The target is a NUDIX domain-containing protein from Actinomycetes: MDDPKRVRTASVLLVDVQGRLLLQLRDGKAPVGPNKWAIPGGYINPGETPEFAAQRELREETGLVATNASFGLFWHGLRTFSNALGHAEWNVYCAATQAKQEDVVLGEGAAMVFLSPPEIDQLPLVENARYFVRKFLNSAHYQRLRTHR

The starting design is a 92-residue minibinder: MSEEARLNIEDFINDILIVAEDAYDAGLISEEEYEEFKERLLKAKSSGGDKEKLREVLEIARELKKKGALKNPENDISPLHLKVLIKYLKSQ

The predicted pose of the binder on its target:
């Protein structure tokens, strides 16, 4: 019987028409990363595919959908972060959106904001978000999404 | 090759470009080595999937690993990008 300590997560790097990323400010009572910024996402439930979980979490936390042709897998693997719950399977998706800030319905956390790369550079991100966002902003995946819709 | 596969292969090369720059900044490779790696990596990236040039990318990654360059956890190789490249190189 496999040890259930392995955590499976799914998240979405959503890019708007201005090249900004949708990030969540965790509230001051969050058990992990209080007052730091994170990528929208969460645990994969039993029976869910990672893709379904990513889209469900995005809808629940932001009111937005990312089921369009731009939706794709950016990062998949096992990785431990110092603030993680042990070994974690990360499924990080990316997609373009036509949504604007006023379309966001905050479902979790203190704020959900489209942020430009210079703005993000000045913010305290949770460790996993810092890693994935940095890689993503330097990626062909990001460039394709910001310039091709 | 699908657009998704091409993006992942390109991002593998982007990962290695960053690793090479980190290695140079850390003094693990000379400026001459860095410029040579960079030139070969950029040619591979613009090659449209040329398998010989992509095999050179893997060779450069191995050389950088031997010199201790893959130790920065923030500038490492993404497992997905490597997996996609390996699958592409094995296809015929």
């Amino acid at each position: 019987m496999d040890d259930p300590k392995r955590v499976r997560t799914a998240s979405v790097l959503l890019v708007d028409v201005q090249g900004r990323l949708l990030l969540q400010l965790r509230d001051g009572k969050a058990p992990v990363g209080p007052n730091k910024w994170a990528i929208p996402g969460g645990y994969i439930n039993p029976g869910e595919t990672p893709e379904f979980a990513a889209q469900r979490e995005l809808r629940e936390e932001t009111g937005l959908v990312a089921t369009n042709a731009s939706f794709g897998l950016f990062w998949h693997g096992l990785r431990t972060f110092s603030n993680a719950l042990g070994h974690a399977e990360w499924n990080v998706y990316c997609a373009a959106t036509q949504a604007k800030q006023e379309d966001v319905v905050l479902g979790e956390g203190a704020a959900m904001v489209f942020l430009s790369p210079p703005e993000i550079d000045q913010l305290p991100l949770v460790e996993n978000a810092r890693y994935f966002v940095r890689k993503f902003l330097n990626s062909a995946h990001y460039q394709r999404l910001r310039t091709h819709r | 090759m699908s657009e998704e596969a091409r993006l992942n292969i390109e991002d593998f090369i982007n990962d290695i470009l960053i690793v090479a720059e980190d290695a140079y900044d850390a003094g693990l490779i000379s400026e001459e080595e860095y410029e040579e790696f960079k030139e070969r990596l950029l040619k591979a990236k613009s090659s449209g999937g040329d398998k010989e040039k992509l095999r050179e990318v893997l060779e450069i990654a191995r050389e950088l690993k031997k010199k201790g360059a893959l130790k920065n956890p923030e500038n490492d190789i993404s497992p997905l990008h490597l997996k996609v490249l390996i699958k592409y190189l094995k296809s015929q």

The site combines a largely hydrophobic strand (target Leu73, Phe74 and Trp75), a basic patch (Arg79, Arg130, Arg134 and Lys135, around Tyr131) and a helical stretch from Asn138 to Arg144. Binder helix 4 meets the strand, the loop before it meets the basic patch, and helix 1 runs from target Arg144 to Lys135. Every structure here is predicted, and every change in binding is computed from those structures rather than measured. Each design is compared with its parent, the best sequence so far.

Once Glu10Lys and Ile18Met are in helix 1, affinity is predicted to be much lower. Lys10 rests against target Ala140 as the glutamate does, and Met18 reaches Arg134 and Lys135, where isoleucine has no lasting contact. The binder's loop, however, rearranges its contacts and loses its bonds to target Arg130 and Arg134. Adding positive charge near a basic site may also cost something.

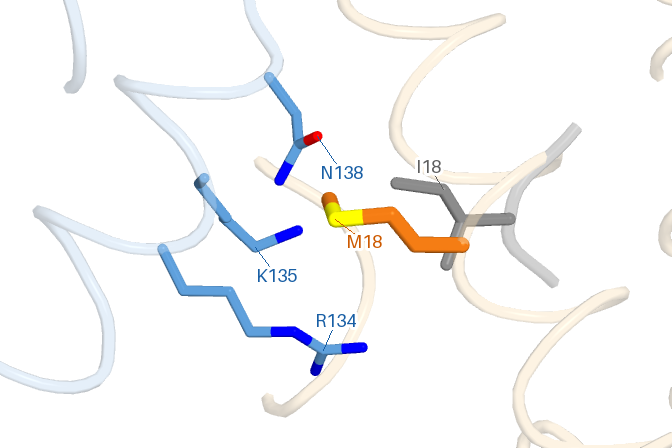
Ile18Met is shown near target Arg134, Lys135 and Asn138, with the old side chain gray, the new one orange and the target's residues blue. Each close-up shows one of several predicted models, with close polar atoms joined by dashes; a bond that most other predictions lack is treated as absent in the text.

The Ile18Glu and Ser78Gly variant is expected to engage the target far less strongly than the parent. Neither original residue does much at the interface, with Ser78 in the loop only grazing target Trp75. The variant cannot be placed reliably on the target, so contacts do not explain the drop.

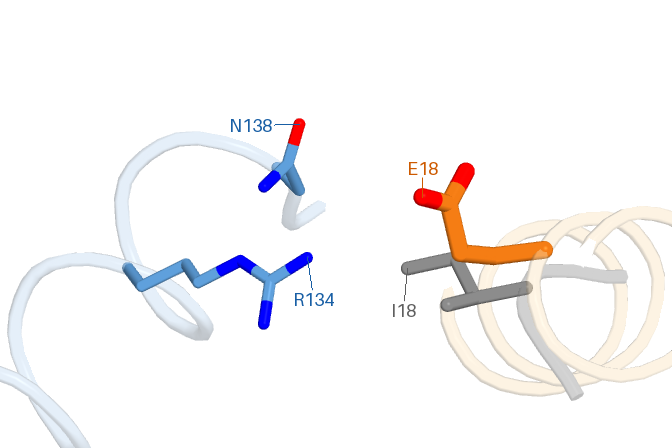
Ile18Glu is overlaid on the parent's pose beside target Arg134 and Asn138.

Asp15Leu with His81Leu is likely a large setback. In the parent, Asp15 forms a salt bridge with target Lys135, and His81 in helix 4 hydrogen-bonds to the backbone of target Phe74. No dependable pose emerges, but a leucine side chain can make neither bond.

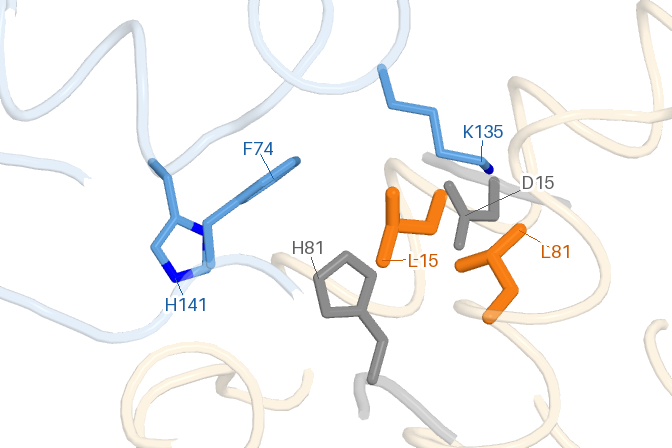
His81Leu and Asp15Leu are overlaid on the parent's pose with target Phe74, Lys135 and His141.

For Glu10Ser with Leu80Val, predicted binding deteriorates sharply relative to the parent. Glu10 lies against target Ala140, and Leu80 against Leu73 and Trp75. The shorter replacements may fall short of those surfaces, although the variant's placement is too uncertain to tell.

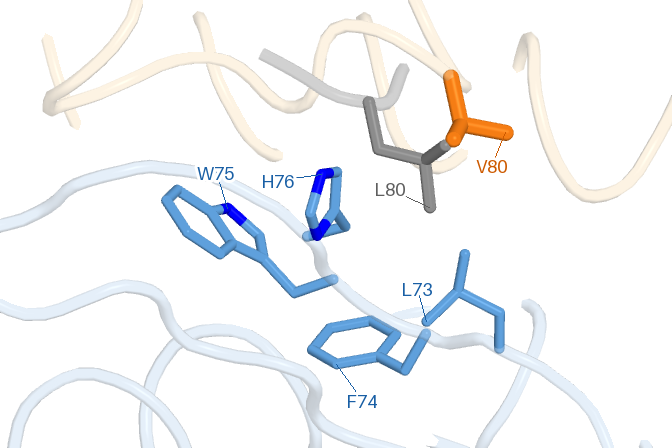
Leu80Val is shown with target Leu73, Phe74, Trp75 and His76.

I'd call Glu3Asp with Glu4Asp a heavy loser for predicted binding. Both mutations keep the charge at the start of helix 1 but shorten the side chain by one carbon. Position 3 loses its salt bridge to target Arg144, and position 4 its faint touch on Leu73, suggesting that reach matters as well as charge.

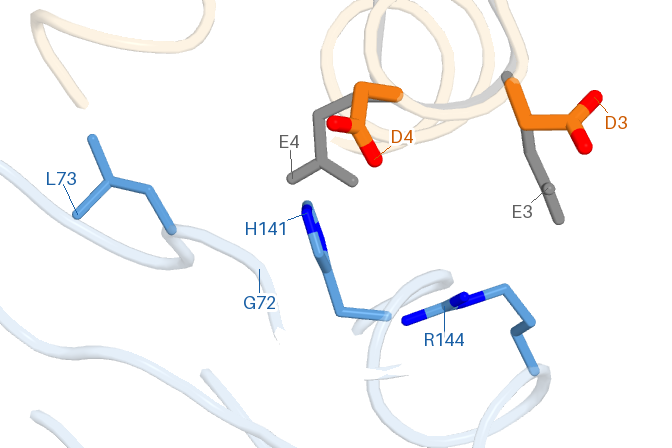
Glu3Asp and Glu4Asp are shown near target Leu73, His141 and Arg144.

With Asn75His and Ile77Leu, the computed direction of binding is downward. His75 lacks the asparagine's hydrogen bond to target Arg134, while position 77 has no stable contact either way. Between them, binder Asp76 loses its salt bridge to Lys135 and holds Tyr131 only through its own backbone, so the cost may spread along the loop.

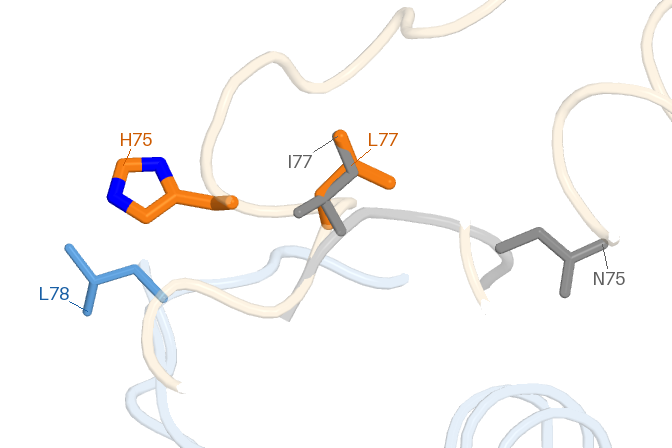
Asn75His and Ile77Leu are shown near target Leu78, with the parent overlaid on the new pose.

Once Glu4Phe and Asn8Tyr are in place, affinity is expected to be lower. Phe4 finds no steady partner. Tyr8 turns the asparagine's glancing contacts into a hydrogen bond to the backbone of target Leu73 and packing on His141, but binder Asp76 loses its salt bridge to Lys135. Neither mutation can be blamed alone.

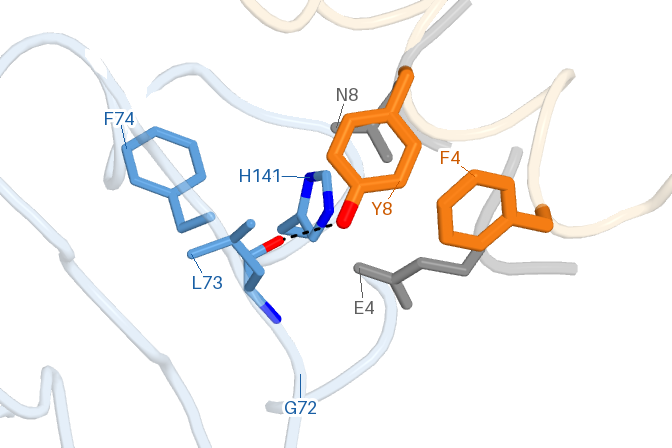
Asn8Tyr and Glu4Phe are shown with target Leu73, Phe74 and His141.

The Glu74Ser and Asn75Ser variant is modelled as engaging the target less strongly than the parent. The small serines give up Glu74's salt bridge to target Arg130 and Asn75's hydrogen bond to Arg134, and binder Asp76 loses side-chain bonds too. New contacts from binder Asn14 and Asp22 apparently do not compensate.

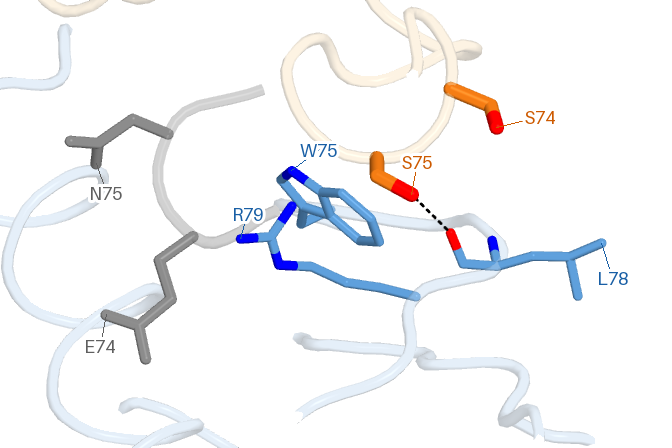
Glu74Ser and Asn75Ser are shown near target Trp75, Leu78 and Arg79, with the parent overlaid on the new pose.

Glu74Asp with Leu80Ile is likely a major setback. Asp74 pairs with target Arg79 instead of Arg130, and its backbone bonds to Arg134. Ile80, branched closer to the backbone than leucine, keeps target Leu73 but loses Trp75. Even conservative mutations can change a residue's partners.

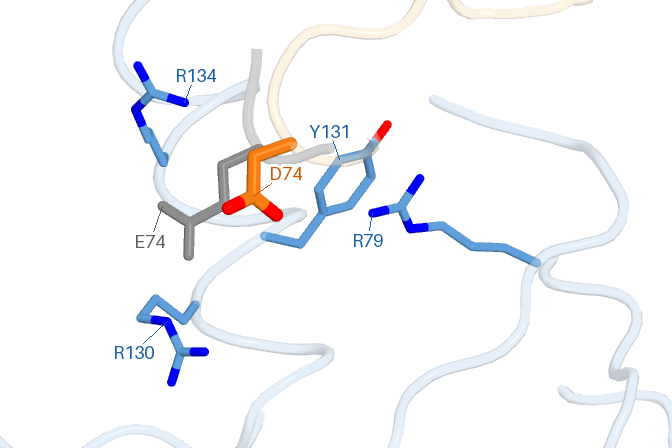
Glu74Asp is shown among target Arg79, Arg130, Tyr131 and Arg134.

For Ile18Leu with Ser78Gln, modelled binding deteriorates. Leu18 is as disengaged as the isoleucine. Gln78 settles on target Trp75, but binder Pro79 and Leu80 lose that ring, and His81 loses its bond to Phe74. The longer side chain may be displacing helix 4.

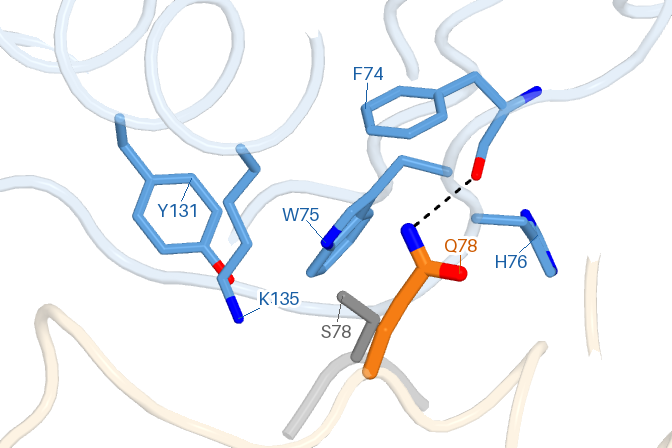
Ser78Gln is shown beside target Phe74, Trp75 and His76.

I'd call Asn8His with Ile77Val a winner for predicted binding, and both mutations pass into the new parent. Where Asn8 only brushes the target, His8 hydrogen-bonds to the backbone of Leu73 and packs against Phe74 and His141. Val77 stays off the interface, and binder His81 trades its hydrogen bond to Phe74 for packing. A compact polar ring seems to suit position 8, but tyrosine makes similar contacts in a losing design, so the companion mutations may matter.

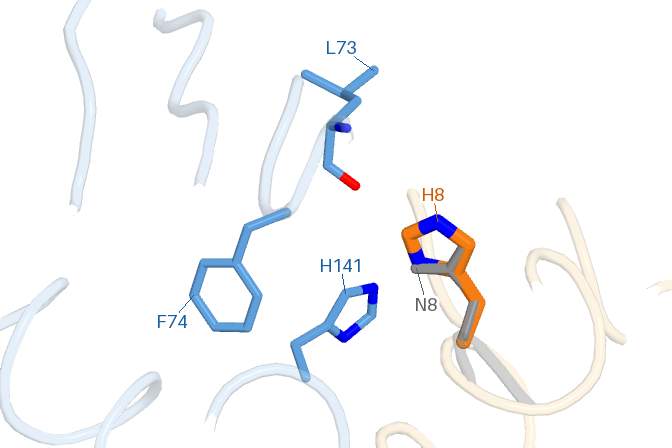
Asn8His is shown with target Leu73, Phe74 and His141.

With Asn14Gln and Ile18Glu, the computed direction of binding is upward, and both are carried forward. Gln14 lies against target Asn138, which the asparagine only skims. Ile18 just grazes Arg134 in the parent, whereas Glu18 forms salt bridges with Arg134 and Lys135 and hydrogen-bonds to Asn138. This plausibly outweighs losses elsewhere, including binder Asp76's bridge to Lys135. Yet Ile18Glu fares badly alongside Ser78Gly in the starting sequence, so its value appears to depend on context.

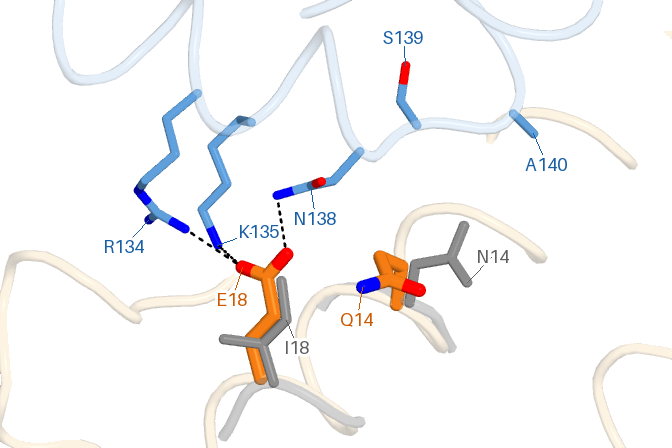
Ile18Glu and Asn14Gln are shown with target Arg134, Lys135 and Asn138.

Once Asp76Glu and Ser78Val are in the loop, predicted affinity is much lower. The parent's Asp76 bonds to target Arg79 and Tyr131 through its side chain and to Lys135 through its backbone, while Ser78 now rests on Trp75. A longer acid or a branched neighbour might upset this arrangement, but there is no trustworthy pose to check.

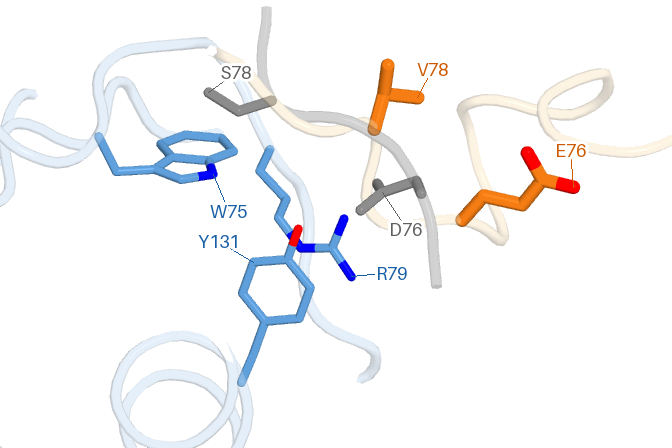
Asp76Glu and Ser78Val are overlaid on the parent's pose with target Trp75, Arg79 and Tyr131.

The Gln14Ile and Asp15Pro variant is predicted to engage the target far more weakly than the parent. It replaces residues that contact target Asn138 and Lys135, and its own placement is unresolved. Proline cannot form Asp15's salt bridge and, lacking a backbone amide hydrogen, may distort helix 1.

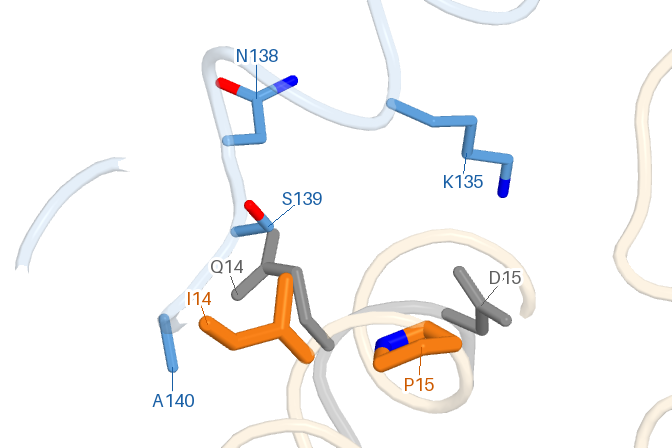
Gln14Ile and Asp15Pro are overlaid on the parent's pose near target Lys135 and Asn138.

Glu3Gln with Glu10Thr is likely a setback. Thr10 preserves the packing on target Ala140, but neutral Gln3 loses the salt bridge to Arg144 and scarcely meets it. The missing charge is a plausible cause, though it is not tested alone.

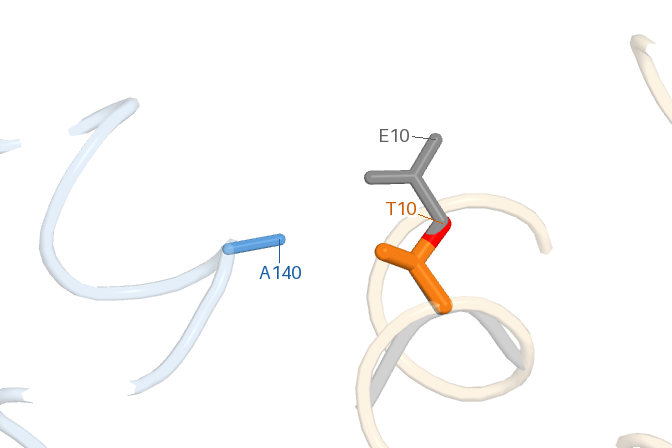
Glu10Thr is shown beside target Ala140.

For Asp76Leu with Ser78Asn, expected binding deteriorates steeply. Asn78 stays on target Trp75 and adds a hydrogen bond to the backbone of Phe74. Leu76, however, loses Arg79 and Lys135, and only its backbone bonds to Tyr131. A hydrocarbon is probably a poor substitute for an acid in such basic surroundings.

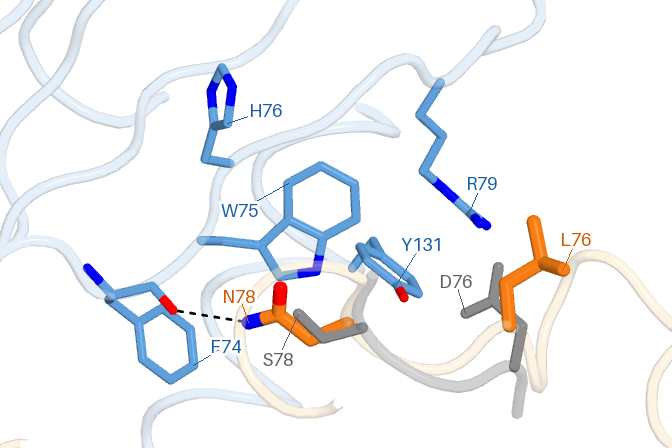
Asp76Leu and Ser78Asn are shown with target Phe74, Trp75, Arg79 and Tyr131.

I'd call Leu70Phe with Ser78Gly a winner for modelled binding, and both are kept. Loop position 70 has no lasting target contact before or after, Gly78 touches target Trp75 more lightly than serine does, and binder Leu80 loses that ring. The contacts do not explain the gain. The loop may settle differently, but Ser78Gly also appears in a losing design, so glycine is no general remedy.

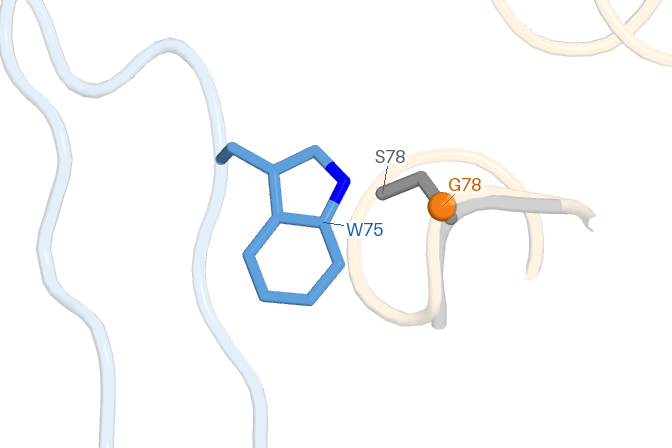
Ser78Gly is shown beside target Trp75.

The best design overall carries Asn8His, Asn14Gln, Ile18Glu, Leu70Phe, Ile77Val and Ser78Gly. Its interface is modelled with confidence, and it is predicted to bind far better than the starting design.

Its sequence is: MSEEARLHIEDFIQDILEVAEDAYDAGLISEEEYEEFKERLLKAKSSGGDKEKLREVLEIARELKKKGAFKNPENDVGPLHLKVLIKYLKSQ

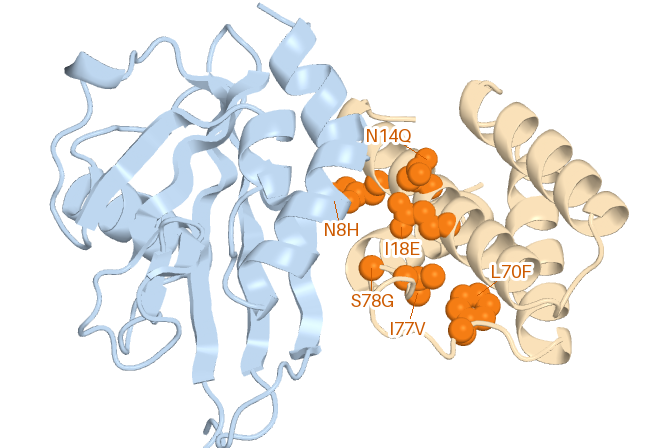
The final complex shows the target in pale blue and the binder in pale orange, with the mutated side chains as orange spheres.

Against this target, the predictions favor acids of suitable length facing the basic patch: binder Asp15 and Glu18 for target Lys135, Glu18 also for Arg134, Glu74 for Arg130 and Asp76 for Arg79, with Asn75 hydrogen-bonding to Arg134. Along helix 1, the favored design uses a polar ring at position 8 against target Phe74 and His141, Leu7, Glu10 and Asp11 around Ala140, and Gln14 on Asn138. Glutamate also seems preferable at position 3, although its bridge to Arg144 is not among the final contacts. Binder Pro79, Leu80 and His81 supply packing on the target's strand, next to a small residue at position 78.

Because the mutations come in pairs, the cautions are inferences. The predictions argue against removing or resizing the interface acids, replacing Asn75, putting proline in helix 1, enlarging position 78, and exchanging Leu80 for valine or isoleucine.